# A nanobody against a DUF4375 protein, mutation by mutation

The starting design is a 114-residue nanobody, modelled with all three CDRs and part of its framework against a DUF4375 domain-containing protein from Clostridiaceae.

Target: MEKETCNIICIEKDQERNAIIELTENEDTVTIKFSVGELVLTKEGDNYFETLIKLREELEKMDIKLLCKGCCKNVYPSGMLLNMGAGRNAYTLIYGEQAKRNSLVDIFDTCLLDEYATIQEQSEYFENWILSLRR

Starting nanobody: QVQLQESGGGLVQAGGSLRLSCAASGSDTDFIDMGWYRQAPGKQREFVAISLDRLNNYAGSVKGRFTISRDNAKNTVYLQMNSLEPEDTAVYYCNVGNMVNEYWGQGTQVTVSA

Here is the predicted structure of the unmutated complex.
Amino acid sequence: MEKETCNIICIEKDQERNAIIELTENEDTVTIKFSVGELVLTKEGDNYFETLIKLREELEKMDIKLLCKGCCKNVYPSGMLLNMGAGRNAYTLIYGEQAKRNSLVDIFDTCLLDEYATIQEQSEYFENWILSLRR
Amino acid sequence: QVQLQESGGGLVQAGGSLRLSCAASGSDTDFIDMGWYRQAPGKQREFVAISLDRLNNYAGSVKGRFTISRDNAKNTVYLQMNSLEPEDTAVYYCNVGNMVNEYWGQGTQVTVSA
């Protein structure tokens, strides 16, 4: 069982707050524990990216924006990354260009507010990116 | 069309080594992800290793014993398996892809005798 702690900025009502993210891996599951002030949310799943989506569903209802790469508009994992490495990594996508190995990022690295997207916006960017690869 | 050619499996005594290879060919071989899965009799297919940029990930059961590597010029991914144990007996599948497409090999048998 591996445990890791990250400090990530989140935005609530236009104010920056420091969130504490605790990451735990067991053989087949991962856990994300999110803490800011008195709010504590814990989600469990098969990989970090999909577990982060479960956390984001709650945070979006509360209008809390978690500023990490996994919440960026143009960041998305391949199917293989979801199944082969706990879903910790994803690719940065640029319209018209195939993803490259060197565009790999850790989904818990910090991102800027300008890069943030909702789950829906991130999914739409990915779909549009796929279309952009066509002639 | 993508074709995957796996090789290097076989029978080996415990403590021995094998090196698997998987060569990809065809018109759409610009892969960013390359890795290996395995399936033992009566068990579900499980992750073994994936080659990522500047780092590799391994299943806990093989870490320290197996090494994944790739040769991008040959579109080939390798799995060096050292200190093999009977529990490593399985069909090993190579798996390659990009963000849009994913391909699987037919599998190569690895059998480790006590």

Numbering runs sequentially along each chain, with no antibody scheme. Every structure and every outcome here is a computed estimate, not a measurement.

The target's Met80 and Met84 form a greasy patch, covered by the binder's Tyr37, Phe47, Ile50, Asn95 and Glu102. In CDR1, Asp33 hydrogen-bonds to target Ser78 and Tyr91, while Ile32 lies against target Tyr91 and the loop from Ala99 to Arg101. CDR2 also meets that arginine, and Met99 of CDR3 sits among the target's Tyr76, Tyr91, Phe126 and Trp129. This design is the current lead as the trials begin.

## Trial 1: I50L+N57Y

With I50L+N57Y, the binder is predicted to be about on par with the current lead. Leu50 keeps target Met84 but gives up Met80, while Tyr57 stays on target Gly85 and adds a hydrogen bond to Asn89. Gains and losses may cancel, though neither mutation is tested alone.

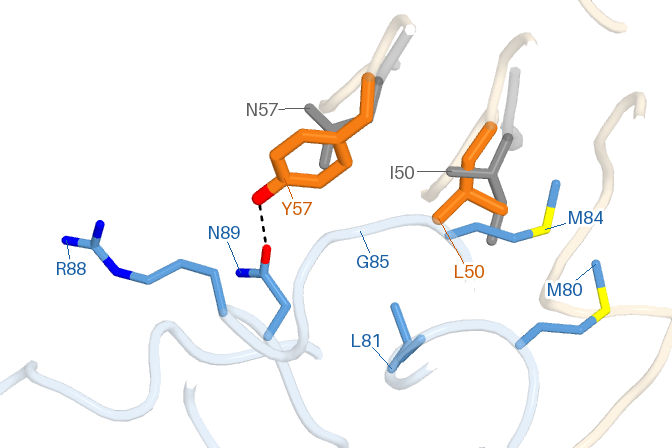
I50L+N57Y near target Met80, Met84, Gly85 and Asn89, with old side chains gray, new ones orange and target residues blue. The close-ups each come from a single predicted structure, whose polar contacts are dashed; the discussion ignores those that don't recur across predictions.

## Trial 2: S51F+V96I

For S51F+V96I, the computed verdict is a loss. Binder positions 51 and 96 only graze target Arg101 and Met80, before and after. Nearby, the binder's Leu52 and Asp53 lose a backbone hydrogen bond and a packing contact with Arg101, so the added bulk may disturb CDR2.

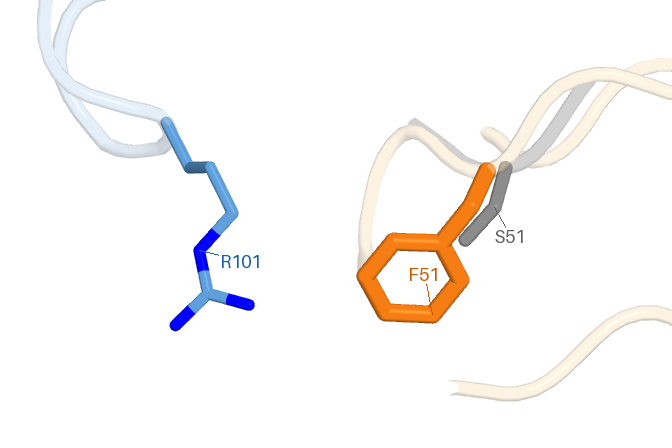
S51F beside target Arg101.

## Trial 3: M34Q

Applied to this binder, M34Q is predicted to be detrimental to binding. Neither side chain makes much contact with the target. This position usually points into a nanobody's core, where a polar amide could unsettle the loops. Although hydrogen bonds form elsewhere, CDR2 loses packing against target Asn102 and Leu104.

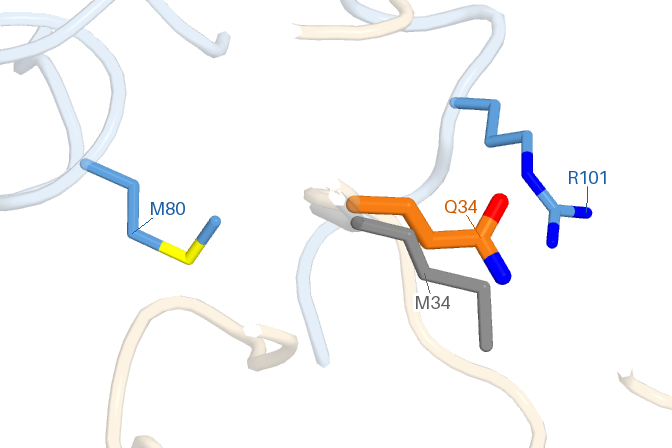
M34Q with target Met80 and Arg101.

## Trial 4: I32T+D33N

Relative to the current lead, I32T+D33N sharply lowers predicted affinity, and no reliable complex emerges. Threonine offers less hydrophobic surface to target Tyr91, and asparagine removes the charge from the group that bonded to target Ser78 and Tyr91. Either could be responsible.

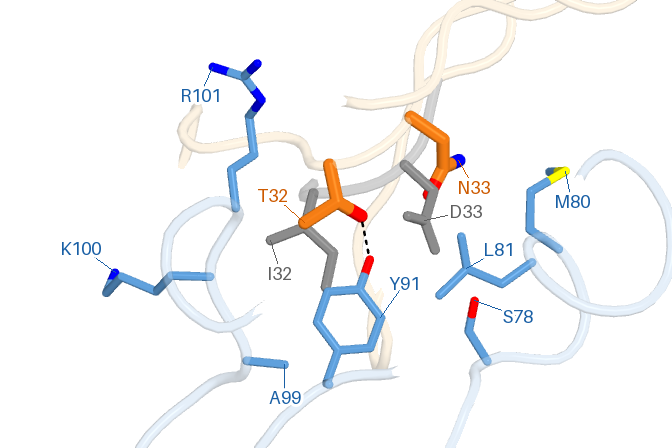
I32T+D33N with target Ser78, Met80, Tyr91 and Ala99 to Arg101.

## Trial 5: I32Q

Modelled binding after I32Q remains comparable to the current lead's. Gln32 keeps the isoleucine's contacts with target Tyr91, Ala99, Lys100 and Arg101, and adds a hydrogen bond to the Ala99 backbone. Its methylenes apparently stand in for isoleucine, while the new bond may only repay the cost of desolvating the amide.

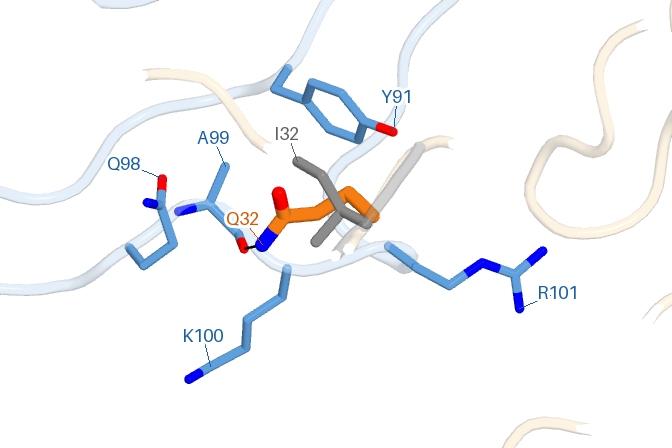
I32Q against target Tyr91 and Gln98 to Arg101.

## Trial 6: D33Y+I50R

D33Y+I50R is expected to make a far poorer binder than the current lead. The complex cannot be placed with confidence, so I can only reason from the old contacts. A bulky ring replaces the small carboxylate at target Ser78 and Tyr91, and a charge arrives where isoleucine covered the two target methionines.

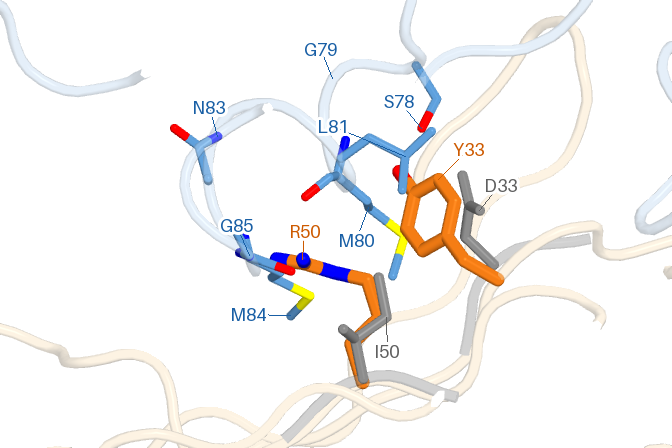
D33Y+I50R laid onto the earlier design's pose, with target Ser78, Met80 and Met84.

## Trial 7: M99I+E102Q

The prediction for M99I+E102Q comes back as a loss. Gln102 rests on target Met80 just as the glutamate did. Binder Ile99 keeps most of methionine's partners and picks up target Ala99, but no longer reaches Tyr76 or Pro77. I suspect the shorter, branched side chain, though the lost charge at binder position 102 could contribute.

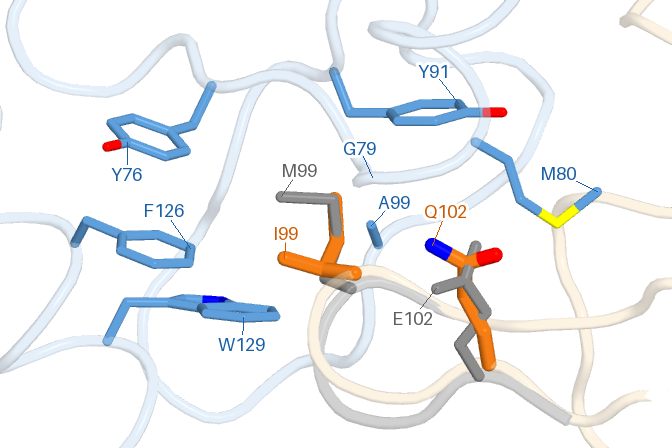
M99I+E102Q among target Tyr76, Met80, Tyr91, Phe126 and Trp129.

## Trial 8: V100M

In this binder, V100M is predicted to be neutral. Val100 only brushes target Trp129 and Leu133, whereas the longer Met100 settles against Ile130. A few contacts slip elsewhere, and the extra packing at the rim seems to bring no net benefit.

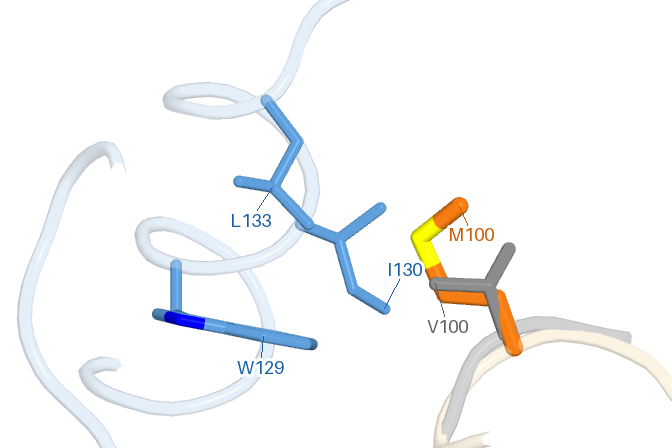
V100M beside target Trp129, Ile130 and Leu133.

## Trial 9: I32F+N98Q

Against the current lead, I32F+N98Q greatly reduces computed affinity. Phe32 holds none of isoleucine's contacts with target Tyr91 and the adjoining loop, and binder Phe31 now leans on that loop instead. Binder position 98 stays marginal. Since glutamine was tolerated at 32, a rigid ring may simply fit badly, although the two mutations are not separated.

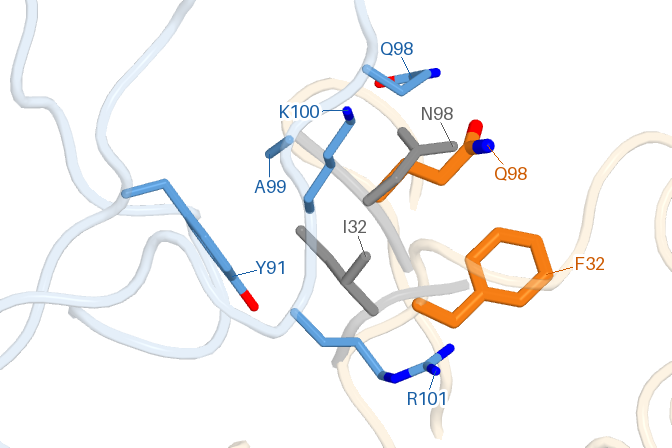
I32F+N98Q with target Tyr91 and Gln98 to Arg101.

## Trial 10: D33K

Predicted binding deteriorates severely after D33K, and the nanobody adopts a different pose. In place of aspartate's bonds to target Ser78 and Tyr91, Lys33 touches target Ile130 and bonds to the Leu133 backbone. This mutation isolates position 33, and suggests that the two hydroxyls need a compact acceptor, which a long, positive donor cannot provide.

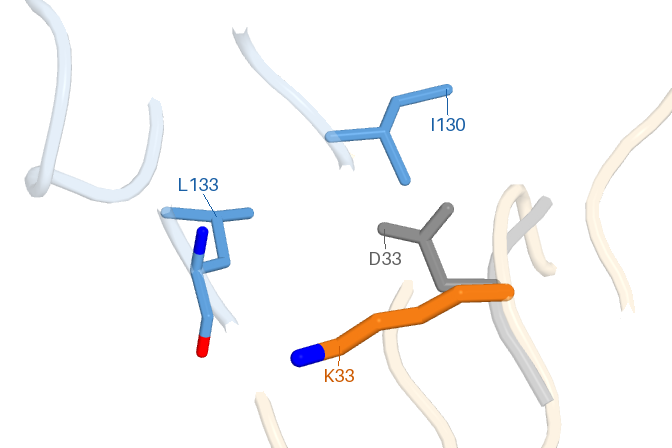
D33K with the old binder laid onto the new pose, beside target Ile130 and Leu133.

## Trial 11: I50F+E102G

With I50F+E102G, the binder is predicted to be far poorer than the current lead, and its placement is uncertain. Both original residues touched target Met80. Phenylalanine may crowd the methionine patch, while glycine removes a side chain from it and could loosen CDR3.

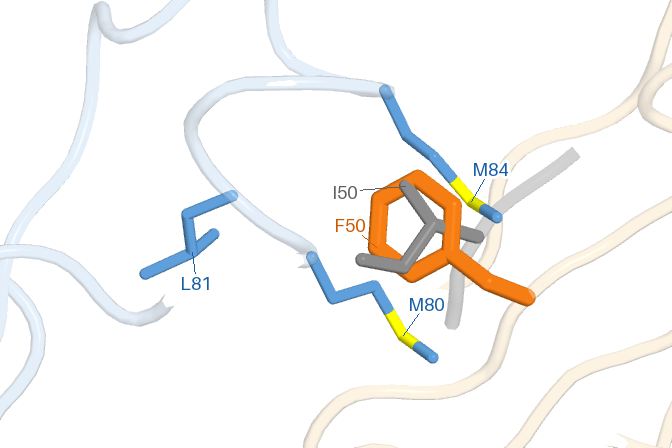
I50F with target Met80, Leu81 and Met84.

## Trial 12: N57R

For N57R, the computed verdict is a gain. Asn57 merely rested on target Gly85; arginine keeps that contact, bonds to the Met84 backbone and forms a salt bridge with Glu25. Reach combined with positive charge probably explains this, and tyrosine in trial 1 offered no such charge.

Binder Asp53 also gains a salt bridge to target Arg101. The bond from binder Tyr37 to the target's Asn83 backbone disappears, as it did in several neutral and poorer variants, so it seems a weak guide to outcome. N57R is carried forward in the current lead.

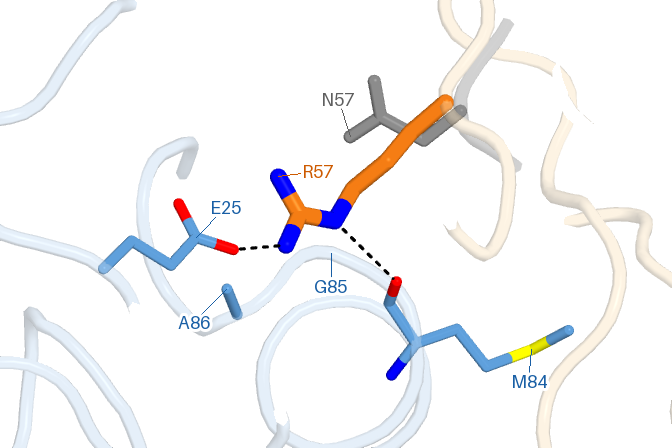
N57R with target Glu25, Met84, Gly85 and Ala86.

## Trial 13: D33N+L52R

Applied to the current lead, D33N+L52R is predicted to be highly detrimental, leaving no trustworthy pose. The binder's carboxylate at 33 is again missing, and arginine replaces a leucine that lay against target Leu104, bringing positive charge near target Arg101. Both variants containing D33N fare very badly, which implicates it without isolating it.

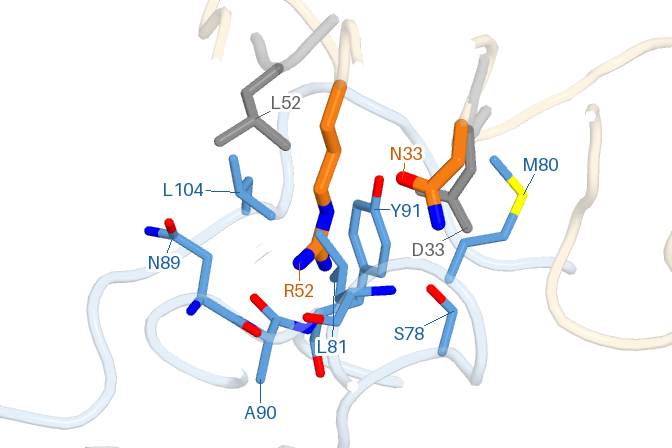
D33N+L52R laid onto the earlier design's pose, with target Ser78, Met80, Tyr91 and Leu104.

## Trial 14: D30N+L55G

With the current lead as baseline, D30N+L55G raises predicted affinity. Binder Asp30 had no stable partner, but Asn30 hydrogen-bonds to target Gln98 and the Ala99 backbone, perhaps because an amide can donate as well as accept. Binder position 55 makes no lasting contact either way, though glycine might ease the CDR2 turn. The credit belongs to the pair, and both join N57R in the current lead.

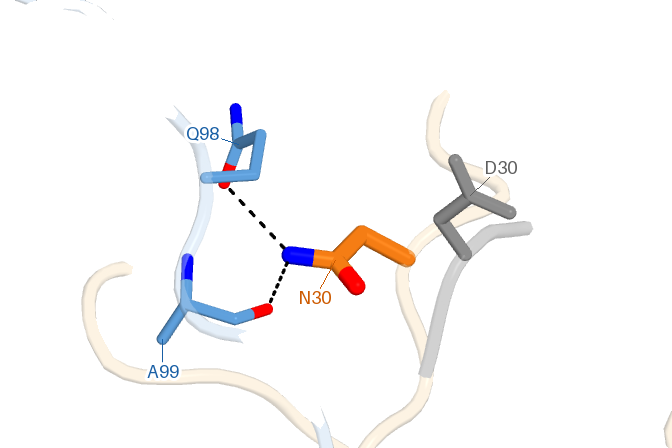
D30N beside target Gln98 and Ala99.

## Trial 15: L52D+D53L

Modelled binding falls steeply after L52D+D53L, with no dependable pose to inspect. In the current lead, Leu52 meets target Leu104 and Asp53 pairs with target Arg101. The swap would offer a charge to the leucine and a hydrocarbon to the arginine, plausibly spoiling both matches despite the unchanged composition.

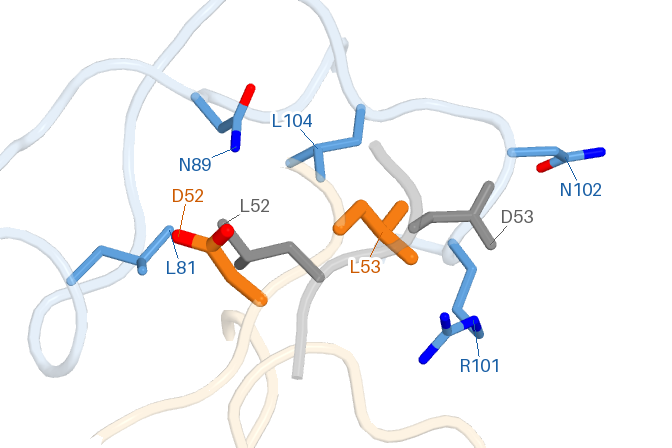
L52D+D53L with target Arg101, Asn102 and Leu104.

## Trial 16: F31L+N56A

F31L+N56A is expected to make a better binder than the current lead, and both mutations are kept. Neither position holds a persistent target contact, before or after. Binder Asp53 regains packing against target Leu104, while binder Asn30 and Ser51 lose hydrogen bonds to target Gln98 and Arg101, respectively. These contacts do not explain the gain.

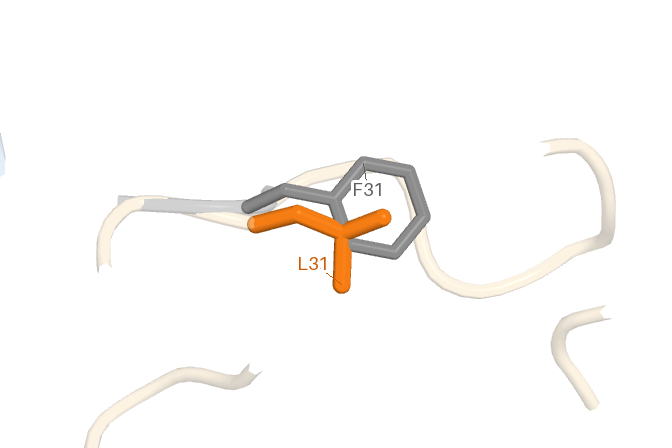
F31L, with no target residue close enough to be drawn.

## The resulting design and what the target wants

The best design overall carries D30N+F31L+L55G+N56A+N57R. It is predicted to bind far better than the starting nanobody, with a confidently modelled interface.

Final nanobody: QVQLQESGGGLVQAGGSLRLSCAASGSDTNLIDMGWYRQAPGKQREFVAISLDRGARYAGSVKGRFTISRDNAKNTVYLQMNSLEPEDTAVYYCNVGNMVNEYWGQGTQVTVSA

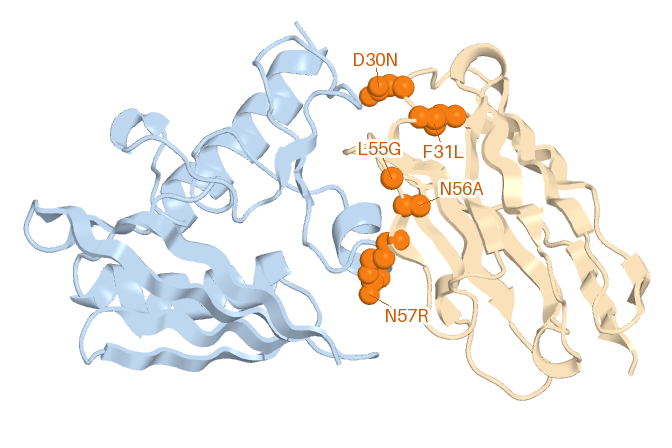
The whole final complex, with the target pale blue, the binder pale orange and side chains that differ from the start as orange spheres.

The predictions favor preserving the center of this interface. The clearest requirement is aspartate at binder position 33, facing target Ser78 and Tyr91: every variant that replaces it does far worse, though only lysine is tested alone. Position 32 accepts isoleucine or glutamine along the target loop. The target's Met80 and Met84 appear to suit a medium aliphatic residue at binder position 50, alongside the untested Tyr37 and Phe47, and its aromatic cluster appears to suit the binder's long, flexible Met99. In CDR2, the favored arrangement is Leu52 against target Leu104 and Asp53 beside target Arg101.

The predicted gains come from the edges: arginine at binder position 57 reaching target Glu25, and asparagine at 30, introduced with Gly55, reaching the target's Ala99 backbone. Binder Leu31 and Ala56 help as a pair, for reasons that remain unclear.

The predictions argue against lysine at binder position 33 and glutamine at 34. On the less direct evidence of paired mutations, they also discourage aromatic rings at 32, 50 or 51, arginine at 50 or 52, a shorter side chain at 99, glycine at 102, and exchanging the residues at 52 and 53.